# Antibody mutations at the surface of an HNH motif protein

The target was the HNH endonuclease signature motif containing protein from *Peptostreptococcus porci*: MDNKTLQKLINWTREGKTYRCYQLNQWRGKNGIRNQALARDRYECQDCAKLGKYSKAVEVHHIKELKTHPHLFLNLDNVVCLCKECHNKRHDRDQRGGSKKIKKFENIERW

The starting antibody Fv, numbered sequentially along each chain: VH: DVQLQESGPGLVKPSQSLSLTCTVTGYSITRIGYWNWIRQFPGNELEWMGYIRSNGYTIYNPSLKSRISITRDTSKNQFFLQLNPVTTEDTATYYCARYDRRSSQLEYWGQGTLVTVSA VL: DIKMTQSPSLMSASPGEKVTMTCSASSSINLLYWYQQKPRSSPKPWIYLTSNLASGVPARFSGSGSGTSYSLTISSMEAEDAATYYCQQSYSRPETFGAGTKLEIK

Structure prediction before any mutation:
């Protein structure tokens, strides 16, 4: 991630405009992080998969939040794919910012 | 440098169990990945059978229901296919393949082993 | 199950011709892959995520598509491109393959 993009993420987050971060082509575009994560996780909810269950992933969730770790926003290792139910469980409230229950990537090579 | 190699009996009788081994070299099966079994029938149709994840959990093709089991032995760096019972319709070339999460593709395939189910 | 339909099942092309083959899905998908298979060999990764060439795949190959309609194109046919090409979806379980397009050199 270049410094200009990082500064945009920081500024938009400070201004309460986090929706603009998710509108970046680097996130939502054809080759953006969201599509890469869904491919990586094979459209499988990772929390369900840990329980031996299959559920289709529909959300791409940041392990480290944008507010505290803007430099990880576009890092494929900082996202996990979840079904709607598991995504909601990770959020304590209607608003963003709930704590992540799932551990950081375990023994995963960075690519 | 990752290599996969299928092994097992080439001939199995109907109603018996088909058992295959995939031996993996150059990469630990406990590291990131999905460890797949895929078969190719006479007439060349490909069927995804299922996989075992690096954490030991499995997902199977529903068409195989309770006939399939995919297991592993991490000390030997091997994973296994068991299909029981078999019929002549299970005659196919069986491949093991690794889905690489970094490149998001089935990047590594074994050479395949033909299994004939015949009386 | 998502049915993958490849067309044509068999085609021929002379060296230098542009080749296009298609793969359609019975419902909308996102994860589309192409494999090349030659006789007595395992399938080889060829194109992943619709349009990305696997390692070692010549630049004359390309992939495109979205939703239910996808294609593989060879800009200029070469003899070594004669093979069977399979598409595969990984969007839903079970993962499914097309029946293949056999490409022959004229």
């Amino acid at each position: 991630m270049d410094n200009k993009t990082l500064q945009k993420l920081i500024n938009w987050t400070r201004e309460g405009k986090t929706y603009r971060c998710y509108q970046l082509n680097q996130w939502r575009g054809k080759n953006g992080i969201r599509n890469q994560a869904l491919a990586r996780d094979r459209y499988e909810c990772q929390d369900c998969a840990k329980l031996g269950k299959y559920s289709k992933a529909v959300e791409v969730h940041h392990i480290k939040e944008l507010k505290t770790h803007p430099h990880l926003f576009l890092n494929l290792d900082n996202v996990v794919c979840l079904c709607k139910e598991c995504h909601n469980k990770r959020h304590d409230r209607d608003q963003r910012g709930g704590s992540k229950k799932i551990k950081k990537f375990e023994n995963i090579e960075r690519w | 440098d990752v290599q996969l190699q299928e092994s097992g009996p080439g001939l199995v009788k109907p109603s018996q169990s088909l058992s295959l081994t995939c031996t993996v070299t150059g990469y630990s099966i406990t590291r990131i990945g999905y460890w797949n079994w895929i078969r190719q029938f006479p007439g060349n149709e490909l069927e995804w059978m299922g996989y075992i994840r690096s954490n030991g959990y499995t997902i199977y093709n529903p068409s195989l229901k309770s006939r399939i089991s995919i297991t592993r032995d991490t000390s030997k760096n091997q994973f296994f296919l068991q299909l029981n019972p078999v019929t002549t319709e299970d005659t196919a070339t069986y491949y093991c393949a690794r889905y690489d999460r970094r490149s998001s593709q089935l990047e590594y395939w074994g050479q395949g082993t033909l299994v004939t189910v015949s009386a | 199950d998502i049915k993958m339909t490849q067309s044509p099942s068999l085609m021929s092309a002379s060296p230098g011709e542009k080749v296009t083959m298609t793969c359609s899905a019975s419902s909308s998908i996102n994860l589309l892959y192409w494999y090349q298979q030659k006789p007595r060999s395992s399938p080889k990764p060829w194109i992943y995520l619709t349009s990305n060439l696997a390692s070692g795949v010549p630049a004359r190959f390309s992939g495109s598509g979205s939703g239910t309609s996808y294609s593989l194109t060879i800009s200029s046919m070469e003899a070594e491109d004669a093979a069977t090409y399979y598409c595969q979806q990984s969007y839903s379980r079970p993962e499914t393959f097309g029946a293949g397009t056999k490409l022959e050199i004229k």

All structures and binding outcomes here were predicted by computation, and none came from an experiment.

## The heavy chain around target R42 and E44

Heavy Y51->D replaced a CDR-H2 tyrosine that hydrogen-bonded to target E44. The modelled interface was about as good as before, and the starting design remained the current lead. The aspartate formed a salt bridge with target R42, perhaps offsetting the lost bond to E44 and contacts lost elsewhere.

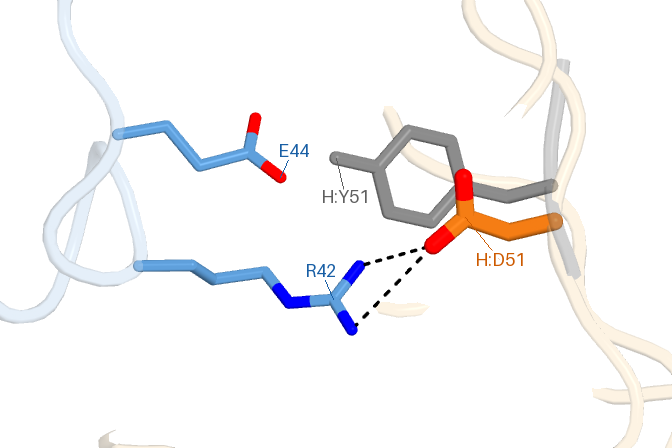
Heavy Y51->D, with the old side chain in gray, the new one in orange, and target R42 and E44 in blue. Dashes in these pictures mark polar contacts in a single prediction; a bond that most other predictions lack is treated as absent in the text.

Heavy Y99->F removed the hydroxyl from a CDR-H3 residue that hydrogen-bonded to the backbone of target A39 and lay against R42. The modelled interface improved, and this mutant became the current lead. Phenylalanine kept the R42 contact, while heavy S104, light N30 and light N52 gained hydrogen bonds to the target. The hydroxyl may have cost more to bury than its bond repaid.

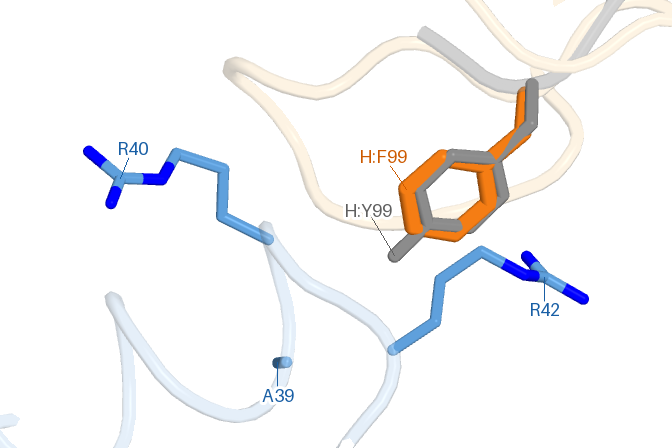
Heavy Y99->F beside target A39, R40 and R42.

## Both chains along target N31 to E44

The next mutant combined heavy R53->S with light S90->Y/R93->K. Both arginines formed salt bridges with target E44, light R93 also bonded to the backbone of target R42, and the serine grazed R42 and Y43. The combination was expected to hurt. The tyrosine settled against target A39, R42 and Y43, but heavy S53 made no lasting contact, and the lysine kept its salt bridge without the backbone bond. Crowding by the new ring was one possible cause.

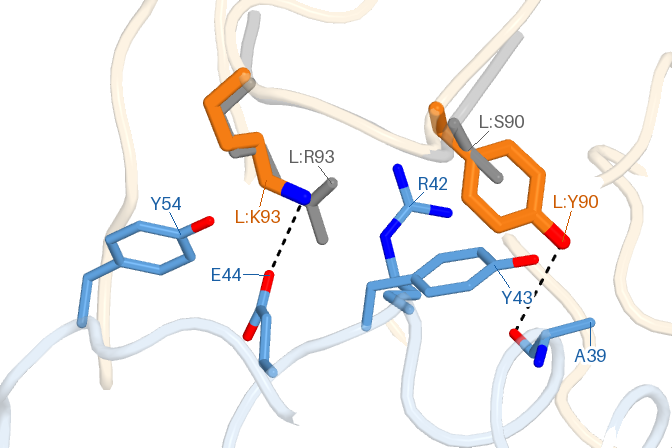
Light S90->Y/R93->K with target A39, R42, Y43, E44 and Y54.

Heavy Y34->F came with light N30->E/L49->A. The tyrosine had rested on target R42, the asparagine had bonded to N35 and Y43, and the leucine had brushed N31, Q36 and A39. The modelled interface deteriorated. Phenylalanine still met target R42, and glutamate held Y43 while pairing with R34, but alanine made no stable contact. The new salt bridge may have been too little compensation for the leucine and the N35 bond.

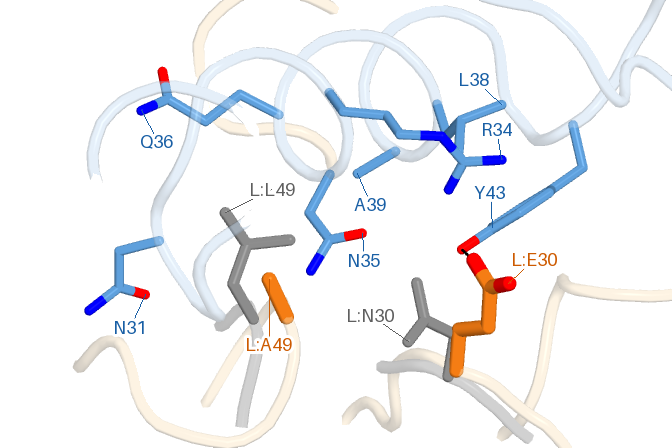
Light N30->E/L49->A near target N31, R34, N35, Q36, A39 and Y43.

Heavy Y34->H and light N52->Y/R93->K altered the ring on target R42, an asparagine bonded to N31, and an arginine paired with E44. Predicted binding hardly moved, so the current lead stayed. Histidine and lysine preserved their predecessors' contacts, the tyrosine leaned on target N31, and heavy N36 gained a bond to target R42. These looked like roughly even exchanges.

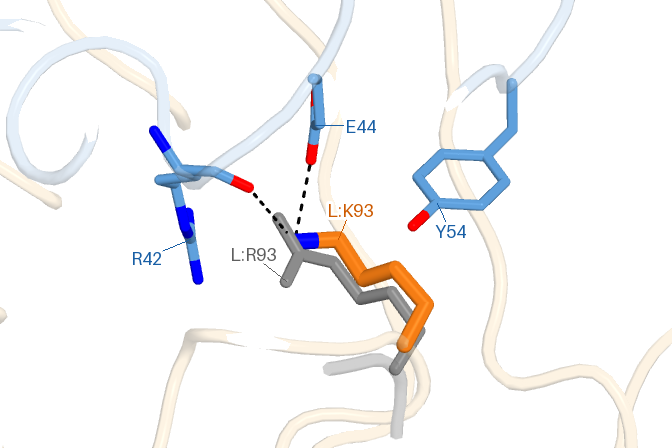
Light R93->K beside target R42, E44 and Y54.

Heavy F99->W enlarged the ring lying against target R42. This was expected to hurt. Tryptophan still reached the arginine, but heavy Y51 lost its contact there, and light N30 and N52 lost their bonds to target N35 and N31. The bulkier indole probably disturbed the surrounding fit.

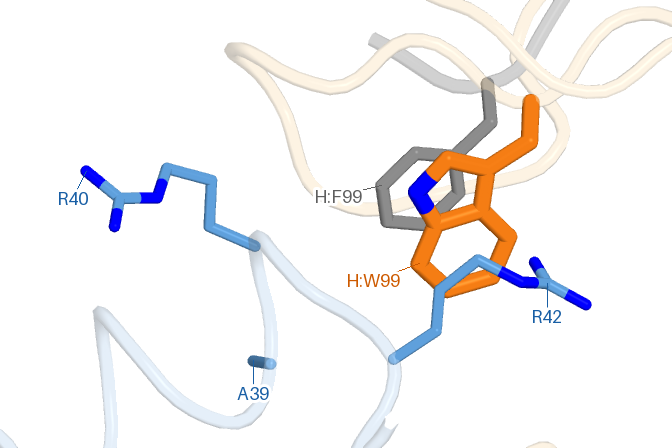
Heavy F99->W with target A39, R40 and R42.

Heavy Y34->H/Y57->F was paired with light L31->F. The old residues had touched target R42, L51 and G52, and N35 and A39, respectively. The modelled interface improved, and all three mutations entered the current lead. Heavy H34 and N36 both hydrogen-bonded to target R42, heavy F57 lay across target G52, K53 and Y54, and light F31 spread over target N31, N35, Q36 and A39. Broader packing and extra bonds plausibly outweighed losses such as the contact with target K56, although no single mutation could be credited.

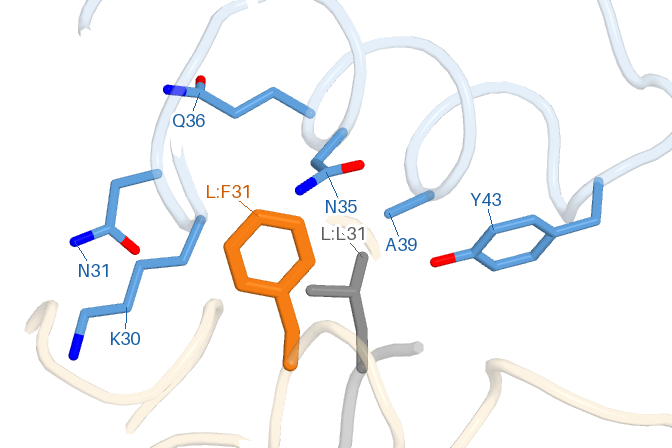
Light L31->F among target K30, N31, N35, Q36, A39 and Y43.

## CDR-H2 and its neighbours

Heavy R53->S, now alone, removed a salt bridge to target E44 and a contact with A49. It was expected to make little difference and was not kept. Serine found no steady partner, suggesting that this bridge was dispensable and that the earlier setback involving it owed more to the light-chain mutations.

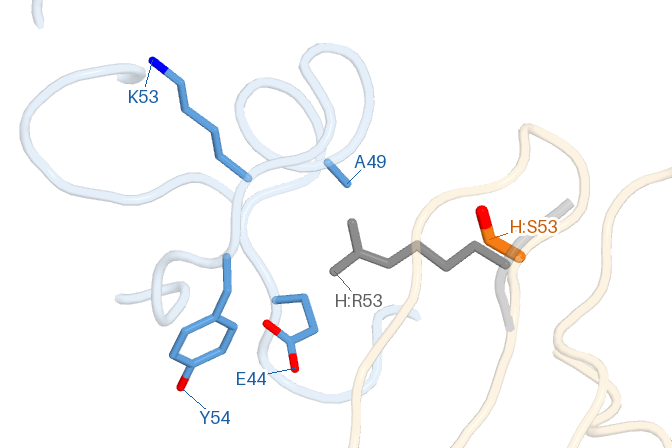
Heavy R53->S near target E44, A49, K53 and Y54.

Heavy N55->D/I59->L accompanied light E95->D. The asparagine had bonded to the backbone of target A49, the isoleucine had skimmed E44 and Y54, and the glutamate had paired with R42. The modelled interface held level, leaving the current lead in place. Heavy D55 lost the backbone bond, heavy L59 met target Y54, and light D95 kept the salt bridge. A shorter acid apparently sufficed in this combination.

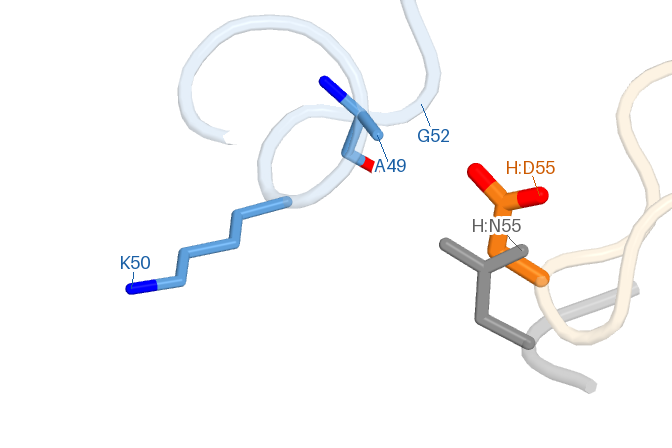
Heavy N55->D beside target A49, K50 and G52.

Heavy Y51->W/S54->V/F99->Y changed a tyrosine touching target R42 and bonded to E44, a serine without stable contacts, and the ring against R40 and R42. Together they were expected to hurt. Tryptophan met target E44 without a hydrogen bond, and valine found no partner. Heavy Y99 regained its bond to target A39, while heavy H34 and N36 lost theirs to target R42. This fitted the earlier preference for heavy F99, though tryptophan may have contributed.

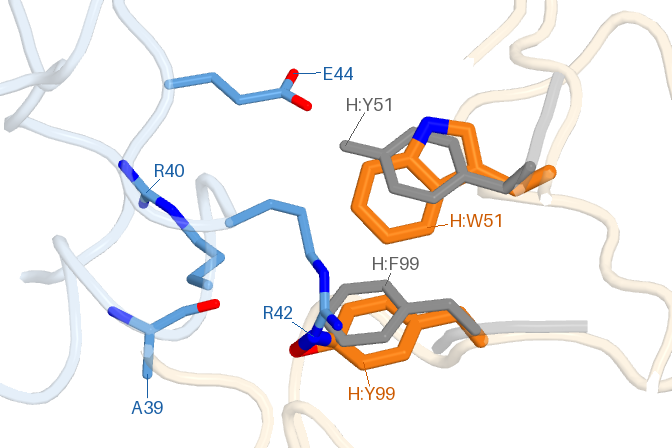
Heavy Y51->W/F99->Y with target A39, R40, R42 and E44.

Heavy Y51->H/I59->F and light E95->G replaced that same tyrosine, the isoleucine near target Y54, and the acid paired with R42. The modelled interface deteriorated sharply. Both new rings made only glancing contact, glycine made nothing lasting, and heavy H34 and N36 again lost their bonds to target R42. Stripping that arginine of its counter-charge and other partners was the likeliest explanation.

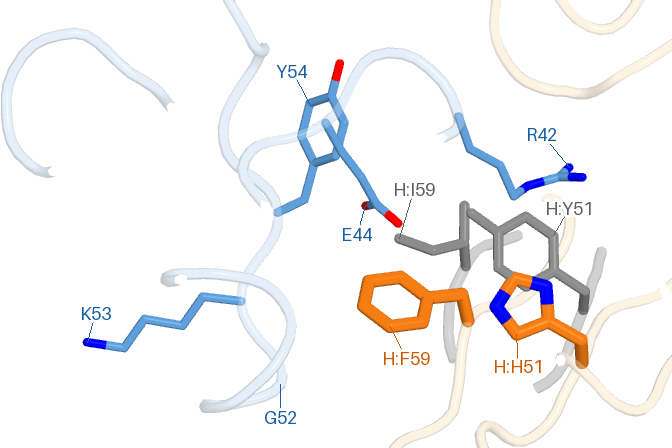
Heavy Y51->H/I59->F near target R42, E44, G52, K53 and Y54.

In heavy G33->L/Y51->F with light Y91->R, the glycine had no regular partner, the heavy tyrosine engaged target R42 and E44, and the light tyrosine rested on target Y43. The mutations were expected to hurt. Leucine added no contact and arginine stayed on Y43, but heavy F51 lost both partners. The missing hydroxyl may have anchored that ring, though its effect was not isolated.

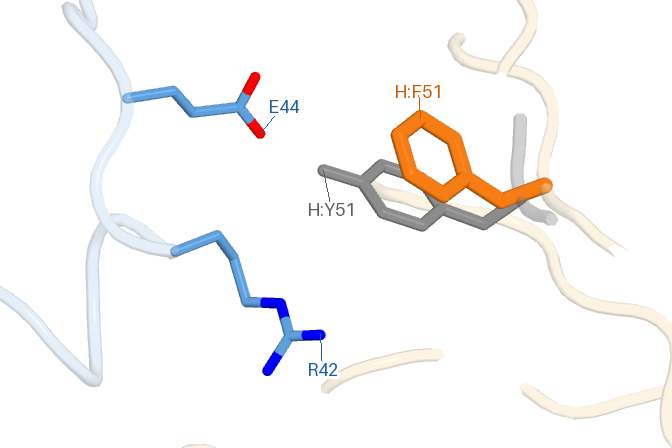
Heavy Y51->F beside target R42 and E44.

Heavy I32->R/I59->F came with light N30->D. Heavy I32 had touched target E109 and R110, heavy I59 had grazed target E44 and Y54, and the asparagine had bonded to N35 and Y43. The modelled interface improved, making this the current lead. Heavy F59 covered target A49, K53 and Y54, whereas heavy R32 had no steady contact and light D30 kept only the bond to target Y43. Light F31 also reached target L38 and Y43. Added aromatic packing was a plausible cause, but heavy F59 had also appeared in a much poorer mutant, so any benefit probably depended on its surroundings.

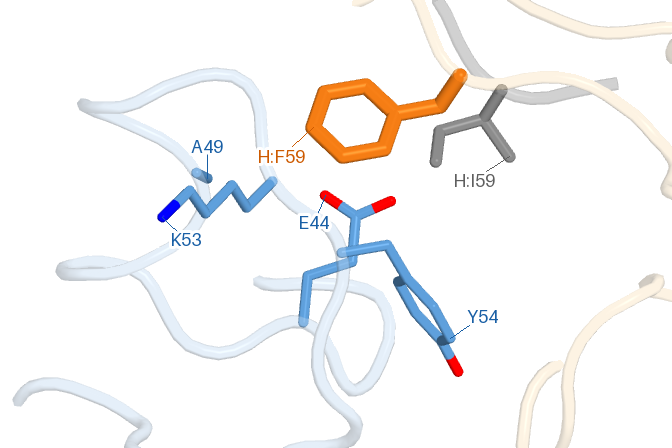
Heavy I59->F with target E44, A49, K53 and Y54.

## CDR-L3 and the heavy-chain loops

Light E95->N exchanged the acid paired with target R42 for a shorter, neutral amide. The modelled interface deteriorated. Asparagine still hydrogen-bonded to R42, but heavy H34 and N36 no longer did. Those two bonds had also vanished in the aspartate-bearing mutant without a net penalty, which pointed to charge as the important property.

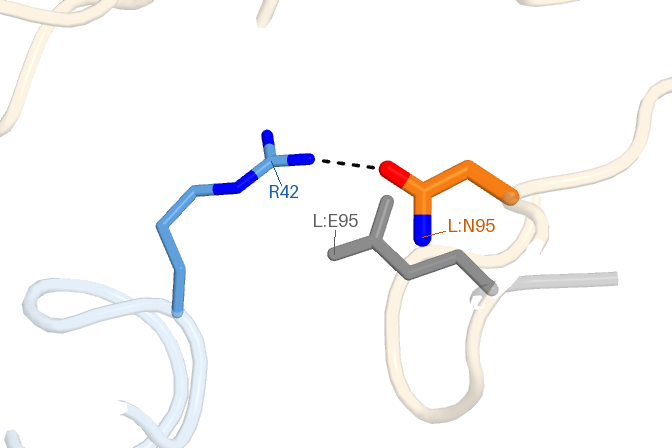
Light E95->N beside target R42.

Heavy F57->Y/S104->N was combined with light S92->G. The phenylalanine had covered target K50, L51 and G52, the heavy serine had touched target A39 and bonded to the R40 backbone, and the light serine had brushed target K56. This set was expected to hurt badly. The antibody shifted, leaving the tyrosine on target G52 alone, the asparagine against R40 without the bond, and the glycine disengaged. Heavy H34 and N36 also let go of target R42. Since heavy Y57 had been accommodated earlier, the larger residue at heavy 104 was a reasonable but unproven suspect.

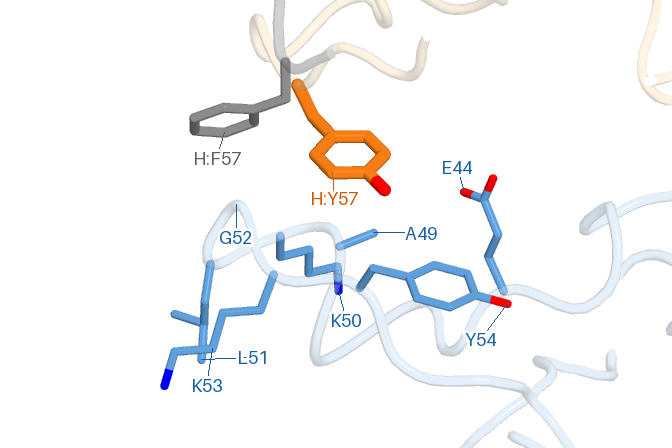
Heavy F57->Y near target E44 and A49 through Y54.

## The whole interface

The best design carried heavy I32->R/Y34->H/Y57->F/I59->F/Y99->F and light N30->D/L31->F. Its interface was confidently modelled, and its predicted binding was far better than that of the start.

Its sequence: VH: DVQLQESGPGLVKPSQSLSLTCTVTGYSITRRGHWNWIRQFPGNELEWMGYIRSNGFTFYNPSLKSRISITRDTSKNQFFLQLNPVTTEDTATYYCARFDRRSSQLEYWGQGTLVTVSA VL: DIKMTQSPSLMSASPGEKVTMTCSASSSIDFLYWYQQKPRSSPKPWIYLTSNLASGVPARFSGSGSGTSYSLTISSMEAEDAATYYCQQSYSRPETFGAGTKLEIK

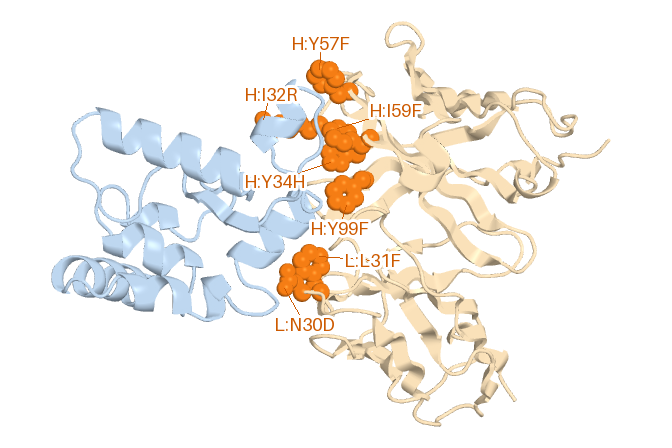
The final complex, with the target in pale blue, the antibody in pale orange and the mutated side chains as orange spheres.

The predictions favored surrounding target R42 with an acid at light 95, phenylalanine at heavy 99, and hydrogen-bonding partners such as heavy H34 and N36. Target E44 was met by heavy Y51 and a positive side chain at light 93, while heavy R53 appeared optional. On the flanks, where the evidence came from combined mutations, they favored phenylalanines at heavy 57 and 59 over target A49 to Y54, and at light 31 against the helix bearing target N35 and A39. A small serine at heavy 104 suited the backbone of target R40.

The clearest things to avoid were neutralizing light 95 and placing tyrosine or tryptophan at heavy 99. Other rings at heavy 51 appeared only in mutants with poorer predicted binding, although aspartate was tolerated there in the starting design.